# Editing a minibinder against Immunity protein 26

The target was Immunity protein 26 from Flavobacterium.

Target sequence: MFEERNLLYFEEYYFENGDPAKPKYFLVLKRDENGIMIISLPSSVQNISVPENKKHGCINLPVVNFGCYFFENQVAITECGFGFPFDTFVYAYWITDKTIETIDYIYKPKDYSLIGRLTIQEYQDVLTCLKNSPNIKSKYRKLL

Starting binder, a 64-residue minibinder: NNMTPQEQAEALFERVVARLVAKEHGKGDDDRMALRDQVMGSYFEGDFDAMLDYLRQIEALLDQ

Here is the predicted structure of the unmutated complex.
């Protein structure tokens, strides 16, 4: 279900450029009658060590004109209490838009699962962070 | 007597990010792009030599 705040998981996501299919998480940011604005998270197994002084939430790095949103491992982000089992980041330049028609042509409901729905607070924090990021494309900044 | 490793890493980071922003997203999620989490981790650790190494790997993949 492609509703705002939904965190979705595709076990075999197919890329338009023909890259090999792989697992992908997507967060639905906005939805209207024509399509959805989504953001992907990295699909690779994450083996990073993030220092403990980095806190869950928006990170601004003005020296390098960059911003991102940090999901700290095991910090609950959904209403049901899901947290990623790894540290990861979301980058504003990974925002894209899709039509529901395109998704339904390629995928059946069994091909993806709903992990959970972000709490309202987490969702608002993510949107605010992405909107304010130096790396967001202006067409998406206007829509957030 | 030139740029420190941190200054070099930060300069390359800005250049690589600019290329990543210009790339059309949603047409593919490349494993090469997953190196960015490694870049962020090394940046936060202050390991600028590792940060440069990861950035150069991303740059090489972008050159393909």

Every structure and binding outcome here came from computation, and none from experiment.

## The binder's loop and flanking helices

Introducing H25M left predicted binding about the same. In the binder's loop, His25 had rested against target Trp94, while methionine leaned on neighbouring Tyr93. Trading one aromatic partner for another apparently gained little, and the starting design remained the current lead.

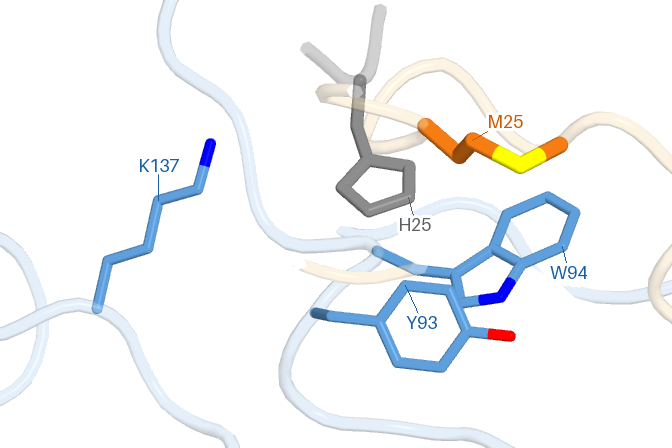
H25M near target Tyr93, Trp94 and Lys137, with the old side chain gray, the new one orange and target residues blue. These views use one predicted model apiece and draw its polar contacts as dashes; only those that persist from model to model count as bonds in the text.

The K27Y variant was predicted to bind far less strongly and was dropped. Loop residue Lys27 had lain against target Glu16 and made backbone-to-backbone hydrogen bonds with Glu16 and Asn17. With tyrosine, no reliable complex emerged. A bulky ring may suit this polar edge poorly, but there were no new contacts to confirm that.

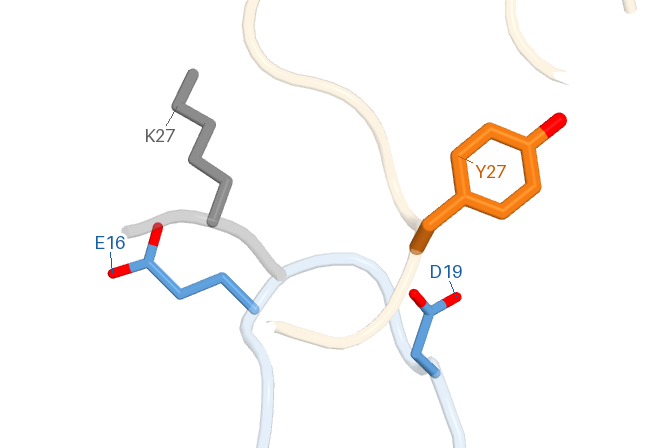
K27Y near target Glu16 and Asp19, with the variant laid onto the earlier pose.

Predicted affinity for the variant with L20W, D29A and E45L went down. On the binder's first helix, Trp20 only grazed target Tyr93, where leucine had packed. In the loop, Ala29 gave up aspartate's contacts with target Phe15 and Lys22. On the second helix, Leu45 kept target Pro51 and added Ser49. The lost packing may have outweighed new bonds elsewhere, and none of the edits was kept.

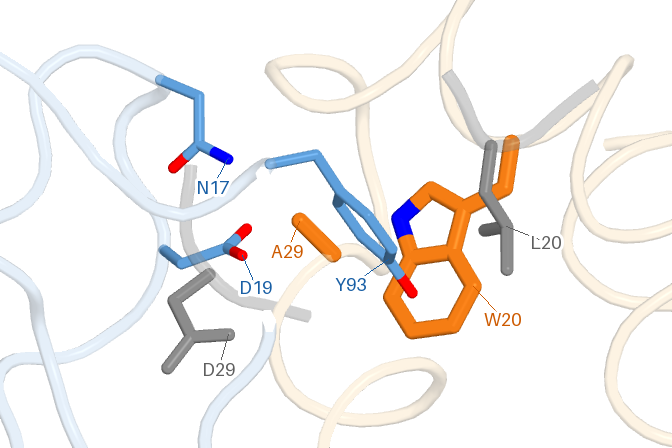
D29A and L20W near target Asn17, Asp19 and Tyr93, with the old binder laid onto the new pose.

## Around the target's Val64 and Tyr91

Y43I was worth examining because it sharply impaired predicted binding. Tyr43, on the binder's second helix, had covered target Leu61 and Val64, and the isoleucine variant could not be placed with confidence. Hydrophobicity alone seemed insufficient, perhaps because a short, branched side chain cannot span the same surface. Tyrosine stayed.

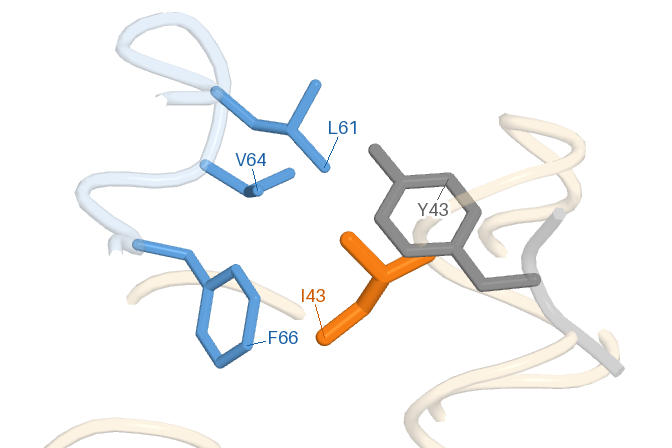
Y43I near target Leu61, Val64 and Phe66.

E14Q appeared favorable to predicted binding, and this variant became the current lead. Both glutamate and glutamine at this first-helix position packed against target Val64, so the contacts did not explain the gain. Plausibly, a neutral amide cost less than a charge to shield from water beside a nonpolar side chain.

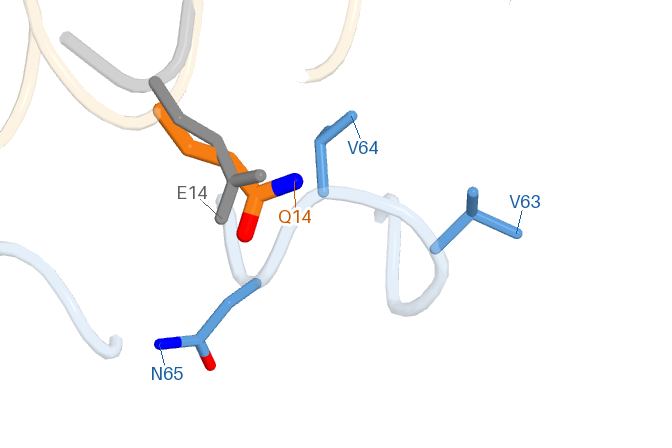
E14Q near target Val63, Val64 and Asn65.

Introducing L20R, D30E, R32K and D37P together gave looser predicted binding in a different pose. The binder's Arg20 lost target Tyr93, Glu30 had no lasting partner, and Lys32 met target Asn65. Pro37 exchanged aspartate's packing on target Gln46 and Ile48 for a backbone hydrogen bond to Ser49. Proline may have distorted the second helix, though it was not tested alone. The current lead stood.

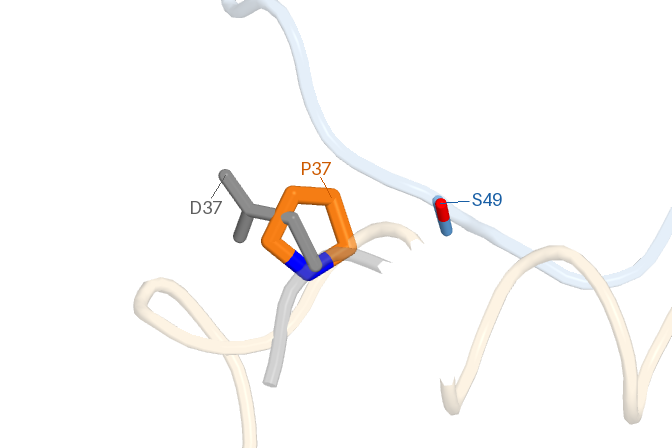
D37P near target Ser49, with the old binder laid onto the new pose.

The variant with L20A, D29E, M40Y and Y43F was expected to bind far less strongly and was discarded. It yielded no trustworthy pose. Binder Met40 had nestled among target Phe66, Phe89 and Tyr91, where a rigid tyrosine might not fit. However, the other edits changed the binder residues facing target Tyr93, Lys22 and Leu61, so the cause stayed open.

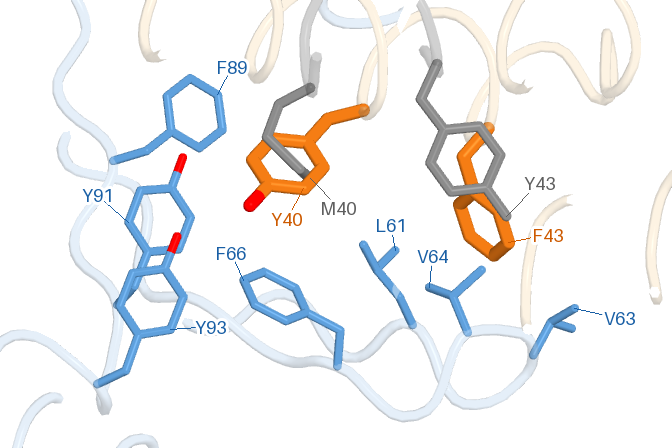
M40Y and Y43F near target Leu61, Val64, Phe66, Phe89 and Tyr91.

Predicted affinity for the D37N variant stayed about the same, so it was not adopted. Binder Asp37 had touched target Gln46 and Ile48. Asparagine packed on Ile48 and Phe89 and hydrogen-bonded to Thr88 and Tyr91, while binder Lys27 lost its backbone bonds. A negative charge at position 37 seemed dispensable when size and polarity were preserved.

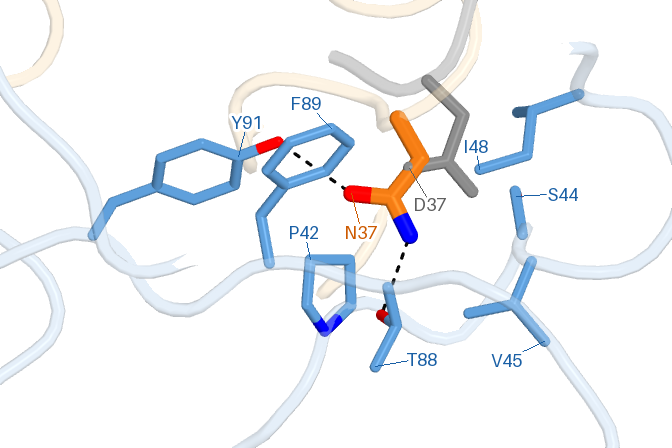
D37N near target Ile48, Thr88, Phe89 and Tyr91.

## Where the loop meets the second helix

M33Q deserved a look because it weakened predicted binding. Binder Met33 had no consistent target partner, whereas glutamine packed on target Pro42 and Trp94. Meanwhile, binder Lys23, His25 and Lys27 lost contacts with target Lys137, Tyr93 and Glu16, respectively. A polar amide may have suited those rings poorly, or the altered loop contacts may have been the cost. Methionine was retained.

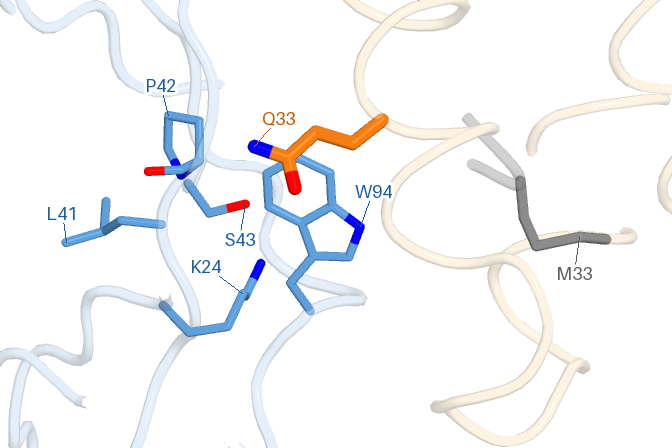
M33Q near target Pro42 and Trp94, with the old binder laid onto the new pose.

E10D, Q14E and D29E together appeared strongly unfavorable to predicted binding and were rejected. Binder positions 10 and 14 still touched target Val64, but Q14E undid the earlier gain. Binder Asp29 had packed on target Phe15 and Asp19 and formed a salt bridge with Lys22. The longer glutamate went to Asn17 and Trp94 instead, and other loop contacts shifted. Both the restored charge and the rearranged loop could have contributed.

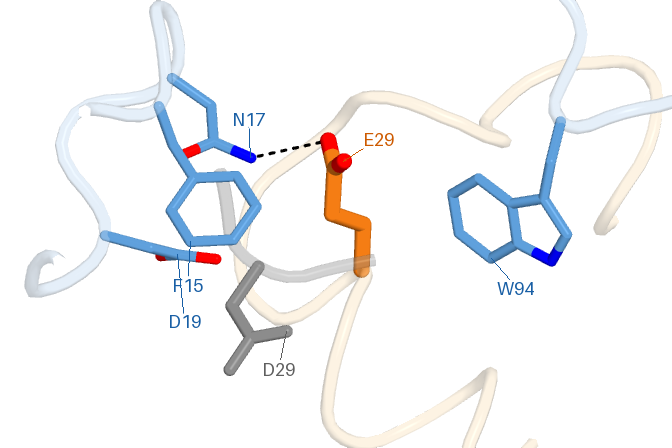
D29E near target Phe15, Asn17, Asp19 and Trp94, with the old binder laid onto the new pose.

Introducing G28Q, R36Q and G41A gave tighter predicted binding, and all three entered the current lead. Binder Arg36 had only brushed target Tyr91, while glutamine packed on Tyr91 and Tyr93 and hydrogen-bonded to the latter. Gln28 had no lasting target contact. Ala41 touched the target only lightly, though alanine generally stabilizes a helix relative to glycine.

Elsewhere, binder Asp30 gained salt bridges to target Lys22 and Lys24, while binder Lys27 lost its backbone bonds. Those bonds were apparently not essential, but no single edit could be credited.

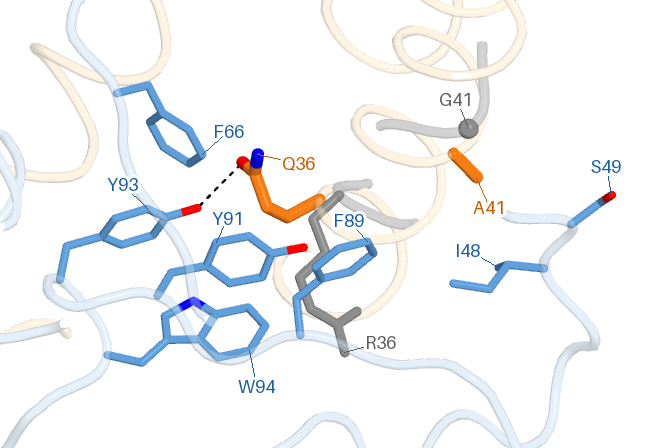
R36Q and G41A near target Ile48, Ser49, Tyr91 and Tyr93.

The variant with K27R, M40Y and Y43Q was predicted to bind far less strongly, so the current lead held. No dependable complex formed. Binder Lys27 had by now only skimmed target Glu16, whereas Met40 and Tyr43 had covered the hydrophobic patch that included target Leu61, Phe66 and Phe89. Disturbing that pair was the likelier cause, although their separate effects remained unknown.

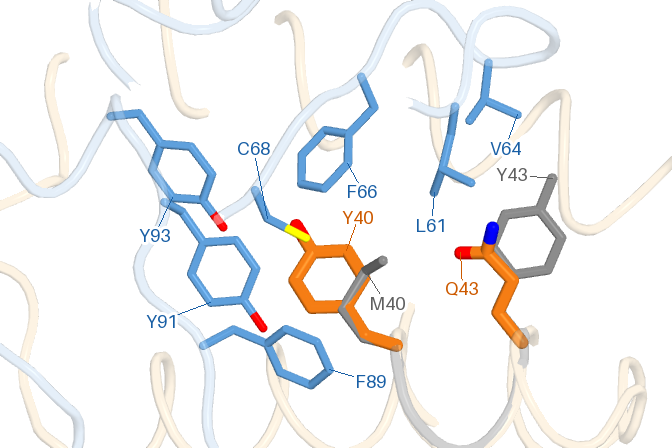
M40Y and Y43Q near target Leu61, Val64, Phe66, Phe89 and Tyr91, with the variant laid onto the earlier pose.

Predicted affinity with V21Y, Q28Y and M33L was essentially unchanged, and the edits were left behind. Binder Tyr21 kept target Asn135 and added Lys137, while Tyr28 grazed target Asn17 and Asp19. Leu33 preserved the packing on target Pro42 and Trp94 that methionine made in the current lead, and added Tyr91. This fitted a preference for a nonpolar residue at 33, though the other edits could have masked an effect.

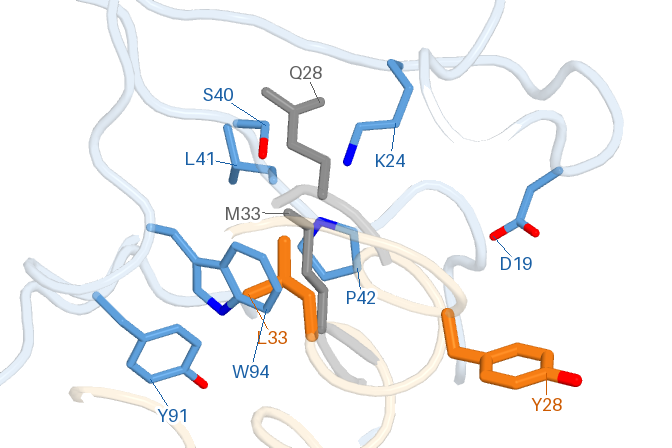
M33L and Q28Y near target Asp19, Pro42, Tyr91 and Trp94.

## Along the second helix and across the interface

F44L was informative because it hardly moved predicted binding. Binder Phe44 had packed on target Pro51, Lys54, Ile59, Leu61 and Phe89, and the smaller leucine no longer reached Ile59 or Leu61. The site seemed to tolerate a hydrophobic residue without a ring, but phenylalanine stayed.

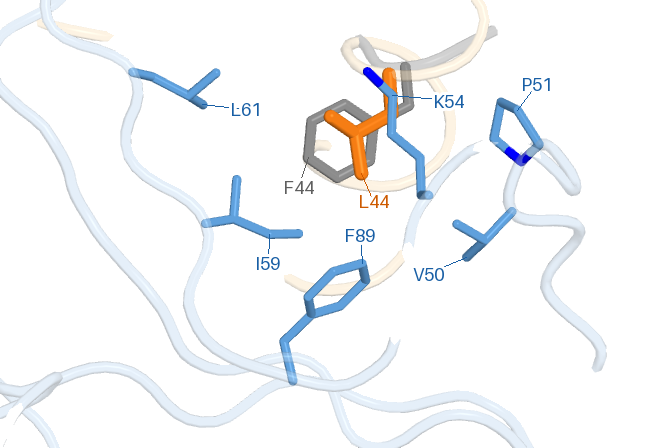
F44L near target Pro51, Lys54, Ile59, Leu61 and Phe89.

A41L appeared inconsequential for predicted binding and was not kept. Where alanine had just brushed target Ile48 and Ser49, leucine packed on Ile48 and Val50. Binder Asp37, one helical turn away, lost its hydrogen bond to target Thr88, which may have offset the added packing.

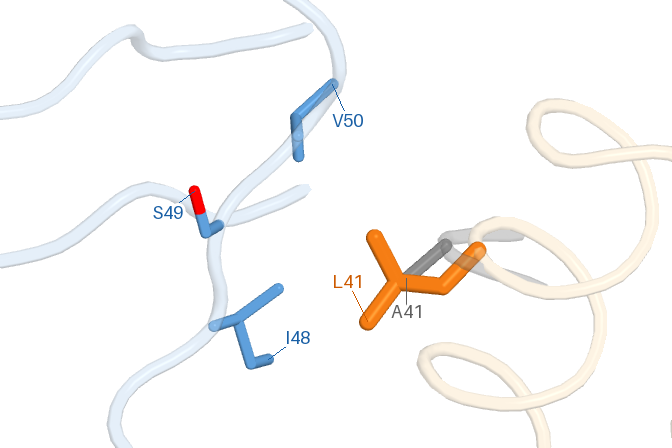
A41L near target Ile48, Ser49 and Val50.

Introducing F13M, D37Y and E45D loosened predicted binding, and the current lead stayed. Binder Met13 retained target Val64 and Phe66, but the shorter Asp45 scarcely reached target Pro51. Tyr37 packed broadly, from target Pro42 to Tyr91, and bonded to the Phe89 backbone in place of aspartate's bonds to Thr88 and Tyr91. Binder Asp30 also lost its hold on target Ser43, so the larger ring may have filled one site at another's expense.

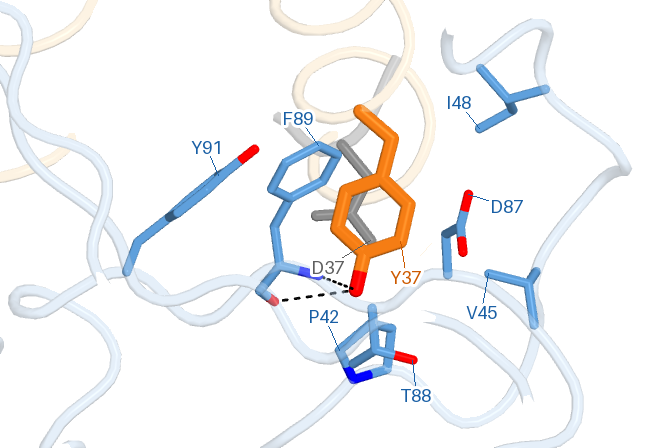
D37Y near target Pro42, Val45, Ile48, Thr88, Phe89 and Tyr91.

The variant with Q14M, K27E, Q36M and E45R was predicted to bind more strongly and became the current lead. Binder Met14 stayed on target Val64, and Met36 stayed on target Tyr91 and Tyr93, giving up glutamine's hydrogen bond. Both put nonpolar side chains against largely nonpolar surfaces.

Where lysine had only skimmed target Glu16, binder Glu27 formed a salt bridge with target Lys98 and hydrogen bonds to Tyr13 and the Glu16 backbone, despite Glu16's nearby negative charge. Binder Arg45 kept target Pro51 and bonded to the backbone of Ile48 and Ser49. Any of these edits could have contributed.

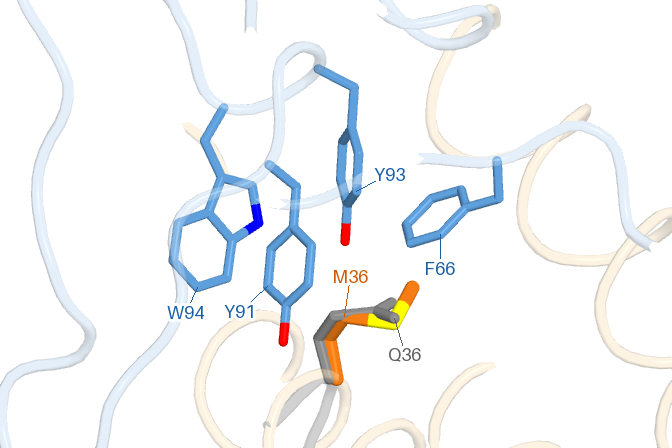
Q36M near target Phe66, Tyr91, Tyr93 and Trp94.

Predicted affinity with E10A, D30N and D37Q fell, and the edits were dropped. Binder Ala10 nearly lost target Val64. Asn30 merely touched target Lys22, giving up aspartate's salt bridge to Lys24 and hydrogen bonds to Ser43. Gln37 gained packing and bonds around target Thr88 and Phe89, but these apparently did not make up for the losses.

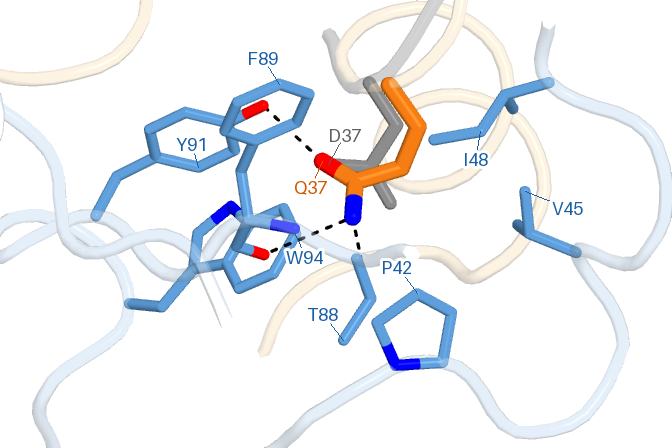
D37Q near target Pro42, Val45, Ile48, Thr88, Phe89 and Tyr91.

## What this target wants from a binder

The best design carried E14M, K27E, G28Q, R36M, G41A and E45R, and was predicted to bind far better than the start, with a confidently modelled interface.

Final binder: NNMTPQEQAEALFMRVVARLVAKEHGEQDDDRMALMDQVMASYFRGDFDAMLDYLRQIEALLDQ

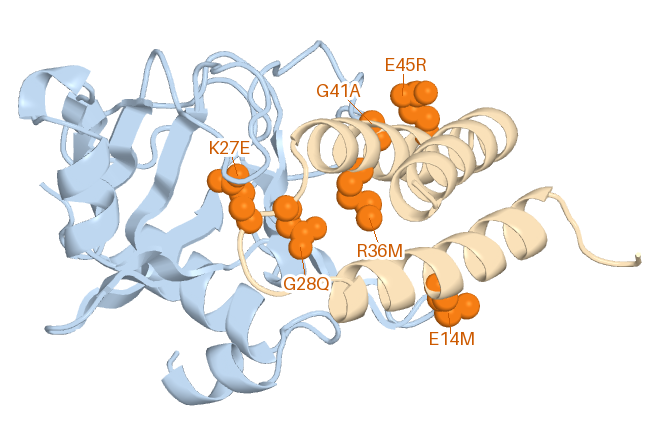
The final complex, with the target pale blue, the binder pale orange and side chains that differ from the start shown as orange spheres.

The predictions favored a hydrophobic centre, with binder Phe13, Val17, Met40, Tyr43 and Phe44 covering target Leu61, Val64, Phe66, Phe89 and Tyr91. Every variant that replaced Tyr43 lost a reliable pose, though only isoleucine was tested alone, whereas position 44 tolerated leucine. Beside this centre, they favored uncharged side chains at binder positions 14 and 36, and a nonpolar one at 33 against target Pro42 and Trp94.

At the rim, the best model used binder Glu27 and Asp30 to pair with target Lys98 and Lys24, and binder Arg45 to reach the target backbone at Ile48 and Ser49. Binder position 37 did well with a small polar residue, aspartate or asparagine, bonding to target Tyr91. Support for the rim charges came only from combined edits.

The predictions argued against the binder edits K27Y, M33Q and Y43I individually. More tentatively, they disfavored tyrosine at 40, proline or larger residues at 37, and replacing Leu20, Asp29 or Asp30, all tried only in combination. Extra contacts at one position often brought no predicted gain when contacts elsewhere were lost.